Engineer: Which surface does this minibinder cover on the predicted thioesterase from Ignavigranum ruoffiae?
Target: MEKTFIVKKEHGADQIGSGMLAVLSTPTLLAFMEQVAQEEGQTHCQPGESTVGIEVQLNHLKATKIGQEVHIQAQLVEQNKRILTYDIQAWEGEEKIGQAQHKRAIINVESFLAKL
Starting binder: MKELSELDEDRLEAYGAVYSKALEELRKNKEKGGDGNNFEFEVDYRGYTFIVIISAFSPYSLSLEIKLVKS

Modelled complex:
Amino acid sequence: MEKTFIVKKEHGADQIGSGMLAVLSTPTLLAFMEQVAQEEGQTHCQPGESTVGIEVQLNHLKATKIGQEVHIQAQLVEQNKRILTYDIQAWEGEEKIGQAQHKRAIINVESFLAKL
Amino acid sequence: MKELSELDEDRLEAYGAVYSKALEELRKNKEKGGDGNNFEFEVDYRGYTFIVIISAFSPYSLSLEIKLVKS
């Protein structure tokens, strides 16, 4: 599963008021990665099911300026029962800006929400 | 420690809820300029005990792992 995101001003690390550079924040990069992994994971779900994250290891390798495009590729590398394991890569053009290993669990949406 | 694939749906749902909450709190802390370090703490959630392990190294590494201790 692949998607492209535009880094917007609200995605910048400078939004925390520290005077930091206007670059894509690490939490936002992770949010992009999880969005792509969730969309891929949904293709493995039955009606009434979705996925929730349960583990992540992220390396954010390079800063990306506001206005640039980020390309996210989430590849399912293992499914063991309800557990989906992803290898996620992030690119700015030909430059790798991040990578993650991420696990998601297939759950029943109604049951999950009722137990929160 | 059990394999994640061996957990029943109720435990996996609890795993997801704990993960989501921990990630939300970490995200808020990072956005406010909080310091990231290695830390580990216990969370009791719906009768389950989890160990949450967070590694957030400046400038560019983030890890969130959760281990179920009690079933």

Analyst: It covers an exposed strand edge, target G53 to H60, and neighboring helices and loops. The binder's third strand pairs with that edge, while its helix runs from target I83 and F112 toward P27. All structures and binding outcomes here are computed, not measured. Each mutant is compared with the template, the best design so far.

Engineer: Does binding rise after E13Q+L64Q?

Analyst: No, it is predicted to fall. Binder position 13 loses its salt bridge to target K115 and hydrogen bond to S111. Q64 keeps its backbone pairing with target V56 but puts a polar group beside a hydrophobic residue. Either swap could be responsible.

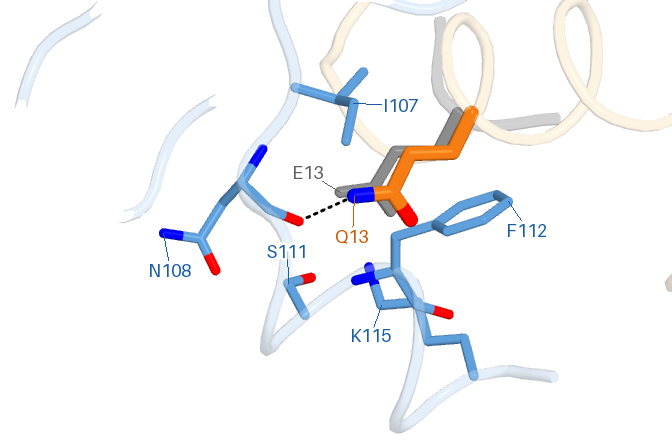
E13Q near target S111, F112 and K115, with the old side chain gray, the new one orange and target residues blue. Dashes in these pictures mark polar contacts in a single prediction; some don't hold up in repeat predictions, and the text doesn't count them.

Engineer: How does E31A+Y60H affect affinity?

Analyst: There is no discernible predicted effect. Alanine gives up most contact with target I16, and the histidine keeps the backbone bond to target H60 without tyrosine's packing. Neither lost contact seems essential, and the template stays.

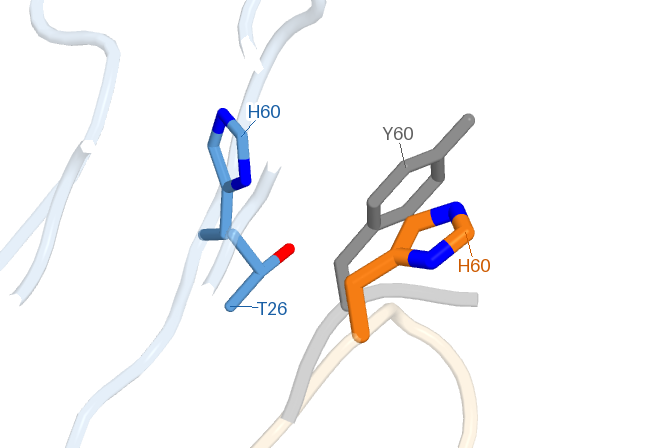
Y60H beside target T26 and H60.

Engineer: Suppose we introduce L64I+E65K. What happens?

Analyst: Predicted binding improves, making this the template. Isoleucine, well suited to strands, adds packing on target V56. Lysine replaces an acid close to target E55, plausibly relieving repulsion. Binder L62 also gains contact with target T26.

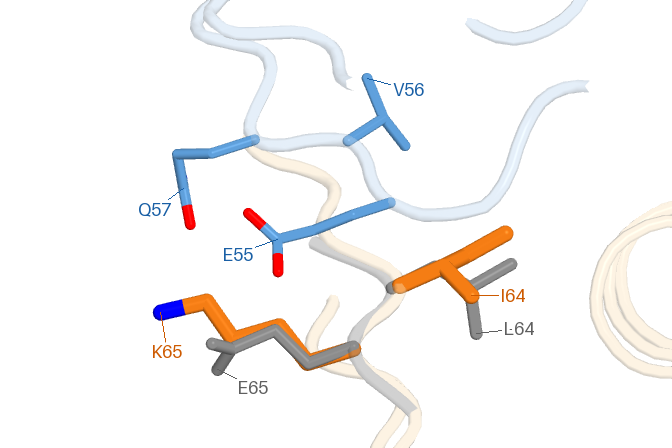
L64I+E65K against target E55, V56 and Q57.

Engineer: So if I introduce E9Y+L62W, does binding go down?

Analyst: No, it holds steady in the model. Tyrosine trades a bond to target N108's backbone for one to E49 and packs on R82, I106 and I107. Tryptophan adds packing on target L30 and L58. The extra contacts bring no clear benefit, so neither swap is kept.

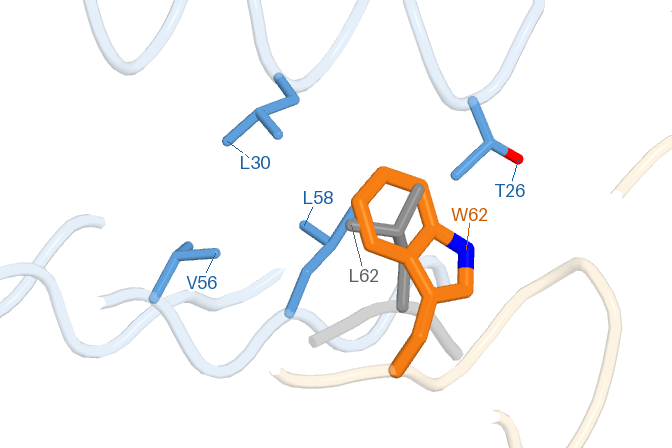
L62W among target T26, L30, V56 and L58.

Engineer: Does E13D+G16F+E31Y+S61E bind less or more avidly than the template?

Analyst: Far less avidly, by prediction, and the binder cannot be placed reliably. G16 lies close to target V52, G53, I54 and F112, where a phenyl ring may not fit. The shorter aspartate might also miss target K115. With four swaps, these remain guesses.

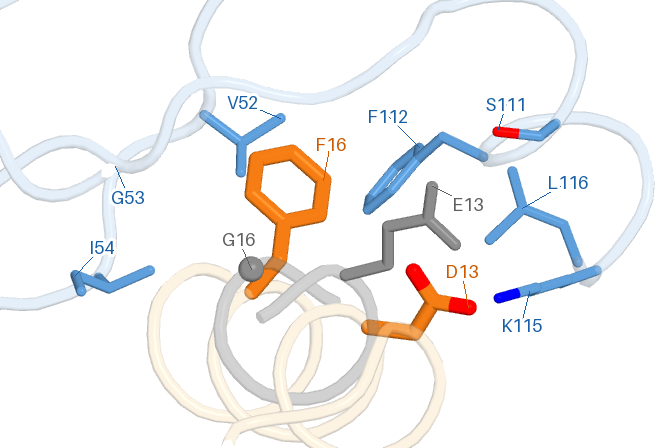
E13D+G16F near target G53, I54, F112 and K115.

Engineer: Does Y60H+L62F cost us any binding?

Analyst: No, it gains predicted binding and becomes the template. Phenylalanine packs on the hydrophobic target L30 and L58. The histidine now bonds to target T26 and packs on target H60, while binder S61 bonds to target N59. Y60H appeared in a neutral mutant earlier, which hints at L62F or the combination.

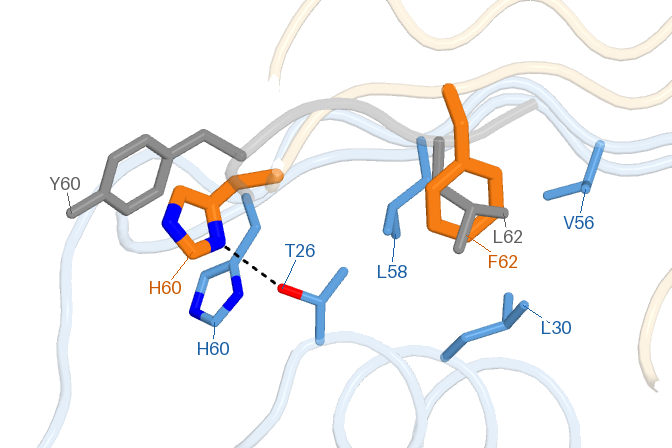
L62F+Y60H beside target T26, L30, L58 and H60.

Engineer: Does binding rise after Y19S+E31D+S61G+I64V?

Analyst: No, the prediction falls sharply, with no trustworthy pose. In the template, Y19 covers target G53 through V56 and bonds to E34, a reach serine cannot match. Glycine may also loosen the binder's pairing strand, and valine offers target V56 less surface. Their shares cannot be separated.

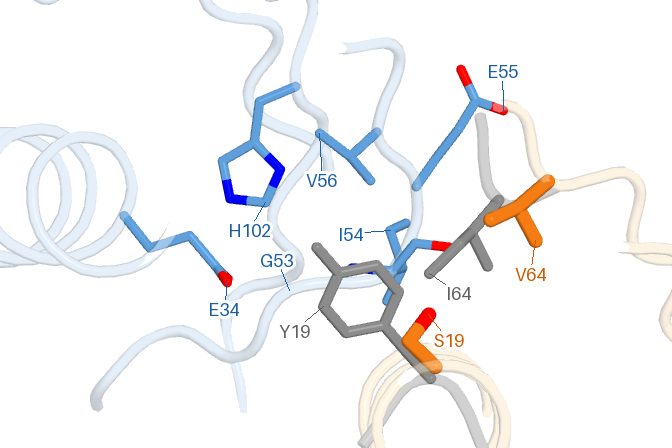
Y19S+I64V laid onto the earlier design's pose, near target E34, I54 and V56.

Engineer: What does S5R+E31R+S61R+I66K do to affinity?

Analyst: Predicted affinity decreases greatly, and the binding geometry is unresolved. Long, charged side chains replace the serines that bond to target N80 and N59, and lysine replaces an isoleucine near target I54. Crowding or a disturbed binder fold could explain it.

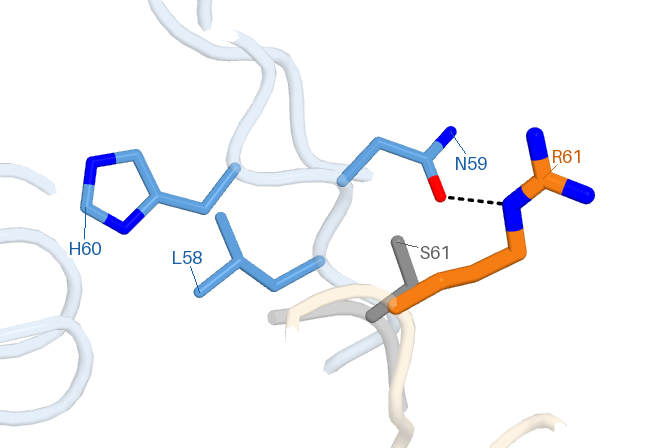
S61R near target L58, N59 and H60.

Engineer: Suppose we make L4Y+E31A+V43I+S63R. What follows?

Analyst: Modelled binding improves, and all four carry forward. Tyrosine keeps leucine's packing on target I54 and I83, reaches K103 and bonds to E55, suiting a patch that is both oily and polar. Arginine packs on target Q57 as serine did, and the other two make no lasting contact. L4Y is the likeliest contributor, though it is not isolated.

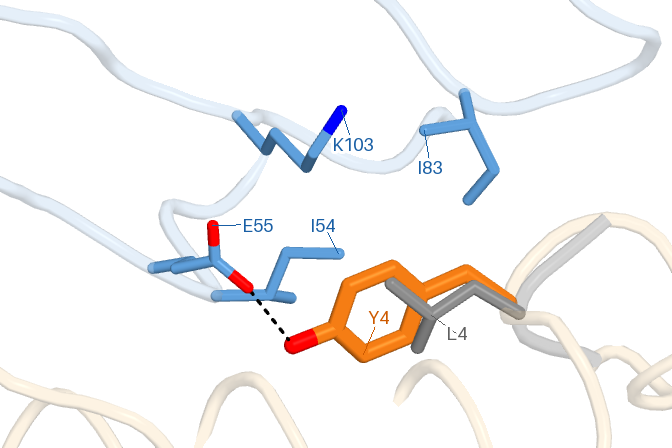
L4Y among target I54, E55, I83 and K103.

Engineer: If I introduce Y4V+E13N+R63H+I64M, does binding drop?

Analyst: No, the prediction holds steady, and the template stays. Valine loses target E55 and K103, asparagine loses the bridge to K115 but still bonds to S111, and methionine loses packing on V56. Possibly compensating, H63 bonds to target E55 and binder F62 reaches target V56. The bridge from E13 appears dispensable here.

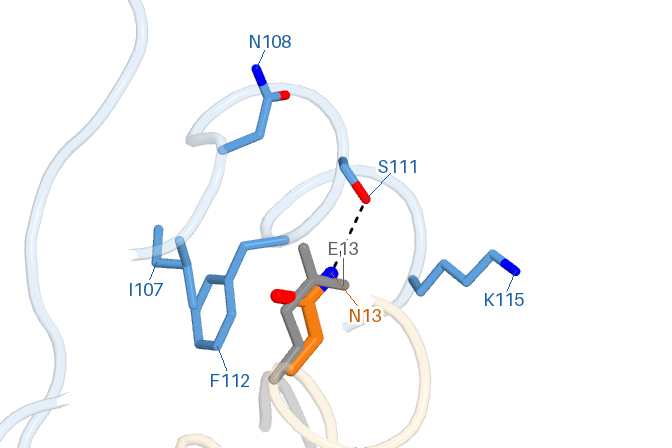
E13N near target S111, F112 and K115.

Engineer: Is Y45E+S61A a less or more avid binder?

Analyst: Less avid, the model says. Glutamate loses tyrosine's bond to the target K115 backbone, and binder R46 shifts from that backbone to target F112's. Alanine still packs on target N59 but cannot hydrogen-bond through its side chain.

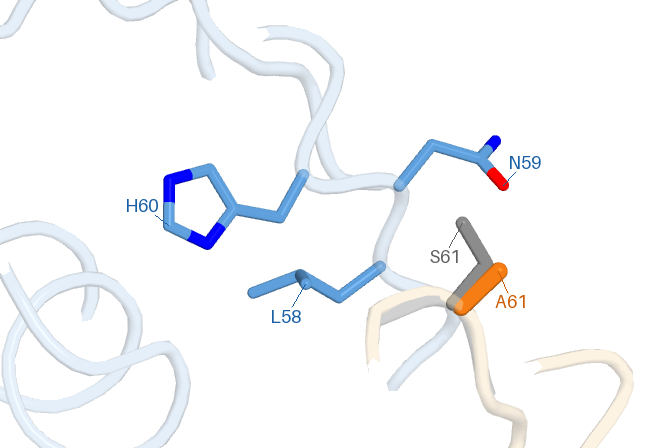
S61A beside target L58, N59 and H60.

Engineer: Does A56I+S61A cost us anything?

Analyst: No, predicted binding gains, giving a new template. A61 again drops the bond to target N59, so Y45E looks the likelier cause of the previous decline. Binder R63 gains a bond to target Q57. I56 has no stable target contact, so any benefit from it is presumably indirect.

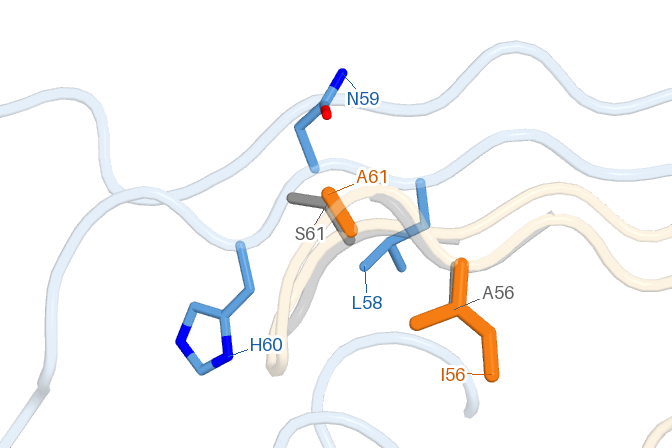
S61A+A56I, with target L58, N59 and H60.

Engineer: Does binding rise with Y19F+L23G+A31L+R46V?

Analyst: No, it is expected to fall steeply. Phenylalanine retains most of the ring's packing but lacks the hydroxyl that bonds to target E34. Valine loses the bond to target K115's backbone. Glycine removes a light contact with target L30 and may destabilize the binder's helix, while L31 stays clear of the target.

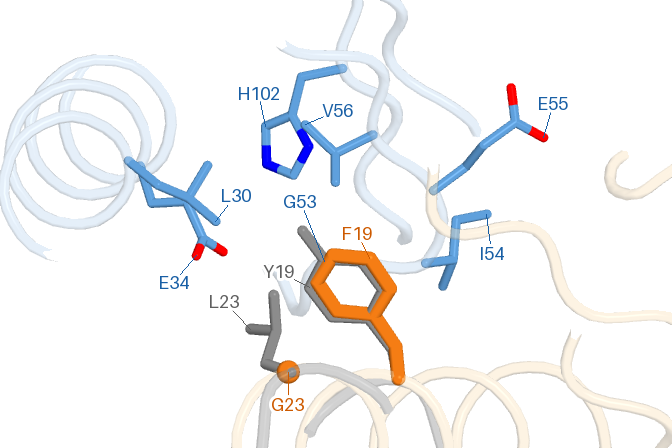
Y19F+L23G near target L30, E34, I54 and V56.

Engineer: What is the effect of E9L+R11Q+K30L+F41I on affinity?

Analyst: Predicted affinity increases, and this becomes the template. L9 packs on target R82 and I107, while binder E13 takes over the bond to target N108's backbone. Binder L30 gains packing on target P27. Q11 and I41 make no consistent contact. Hydrophobic packing at both ends of the helix plausibly outweighs small losses, including binder S5's bond to target N80.

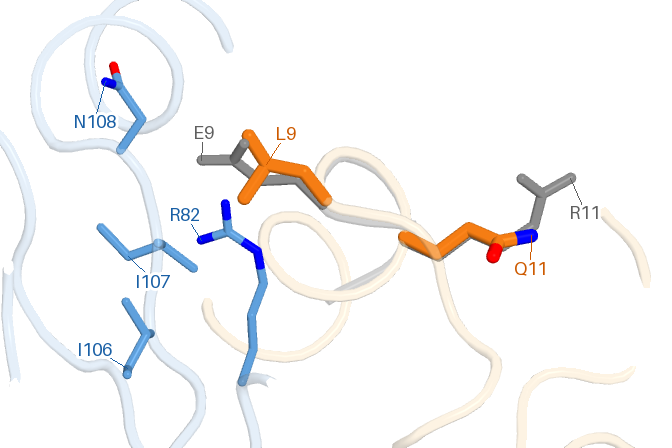
E9L+R11Q near target R82, I107 and N108.

Engineer: Suppose Y19H+K65A goes in. What happens to binding?

Analyst: It is predicted to weaken. Histidine still covers target G53 through V56 but no longer reaches E34. Alanine removes only a glancing contact with target E55. This again suggests that the tyrosine's bond matters, although Y19 is never swapped alone.

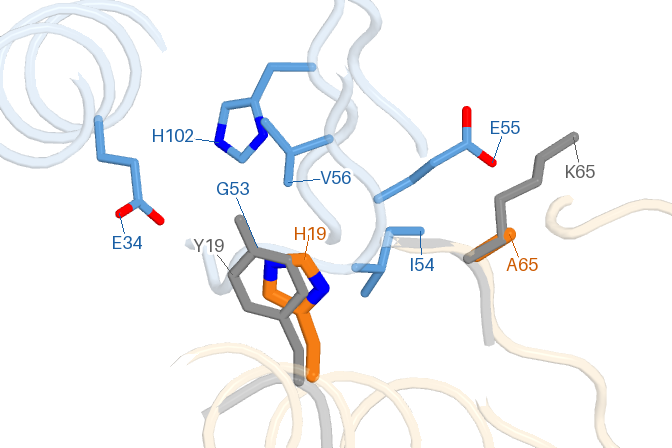
Y19H+K65A near target E34, I54, E55 and V56.

Engineer: And if I introduce K28R+F57Y, does binding go down?

Analyst: No, it stays level in the model. Binder position 28 has no lasting target contact with either side chain, and position 57 loses only a faint touch on target Q57. These conservative, peripheral swaps are not kept.

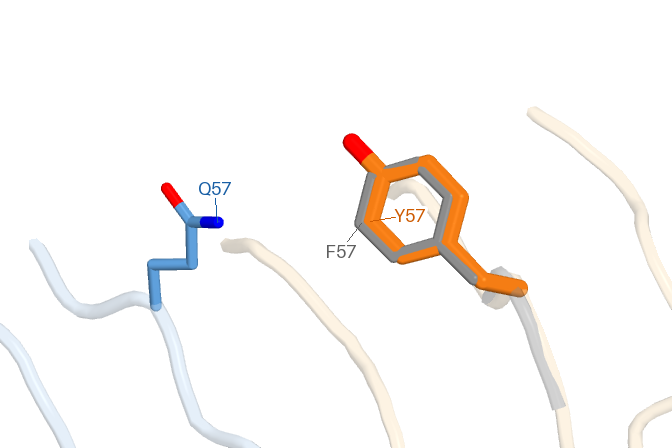
F57Y near target Q57.

Engineer: Does L9K+L12K bind less or more avidly?

Analyst: Much less avidly, according to the prediction. The leucines pack on target R82, I83, A105 and I107, and the lysines lose all of that. Binder Y4 also loses target E55 and K103. Positive charges probably suit this hydrophobic patch poorly, especially beside an arginine.

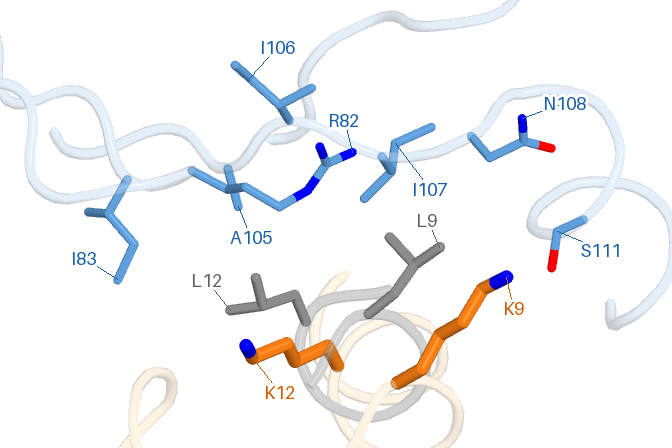
L12K+L9K near target R82, I83, A105 and I107.

Engineer: Does Y4Q+Y15A+A17D+R46M cost us binding?

Analyst: Yes, some predicted binding is lost. Glutamine bonds to target E55 and K103, but packing on target I54 fades at both binder positions 4 and 15. Binder positions 45 and 46 lose their bonds to target K115's backbone, and aspartate sits near the hydrophobic target F112 and L116. Any of these may contribute.

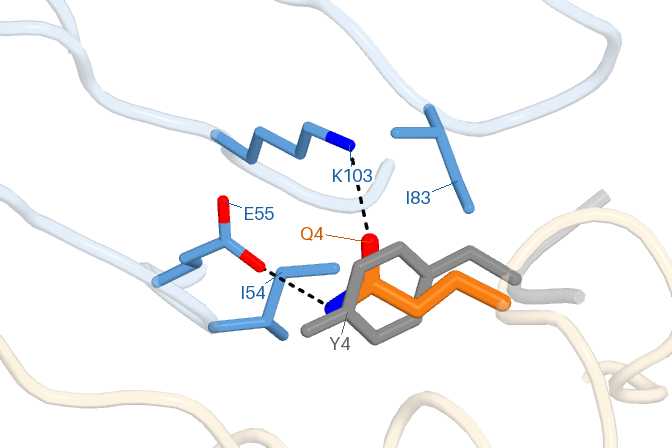
Y4Q among target I54, E55, I83 and K103.

Engineer: Which design is best overall?

Analyst: The template reached with E9L+R11Q+K30L+F41I, which also carries L64I+E65K, Y60H+L62F, L4Y+E31A+V43I+S63R and A56I+S61A. Its predicted binding is far better than the start's, and its interface is modelled with confidence.
Final binder: MKEYSELDLDQLEAYGAVYSKALEELRKNLAKGGDGNNFEIEIDYRGYTFIVIISIFSPHAFRIKIKLVKS

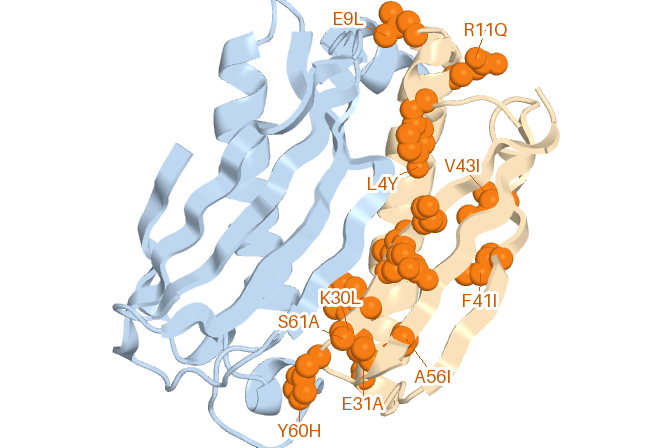
The whole final complex, target pale blue and binder pale orange, with side chains that differ from the start as orange spheres.

Engineer: What does this target want from a binder?

Analyst: The predictions favor backbone pairing from binder positions 60, 62 and 64 to target H60, L58 and V56, supported by phenylalanine at 62 and a hydrophobic residue at 64. They favor tyrosine at binder 19, covering that strand and bonding to target E34. Hydrophobic side chains at binder 4, 9, 12 and 15 suit the patch around target I54, I83, A105 and I107, and leucine at 30 suits target P27. Binder Y45 and R46 hold target K115's backbone, while position 13 suits a polar group that reaches target S111.

They disfavor lysines at binder 9 and 12 together and replacement of Y19. More tentatively, avoid bulk at 16, glycine in place of helix or strand residues, and an acid at 65 facing target E55. Because the swaps come in groups, each preference for a single position remains an inference.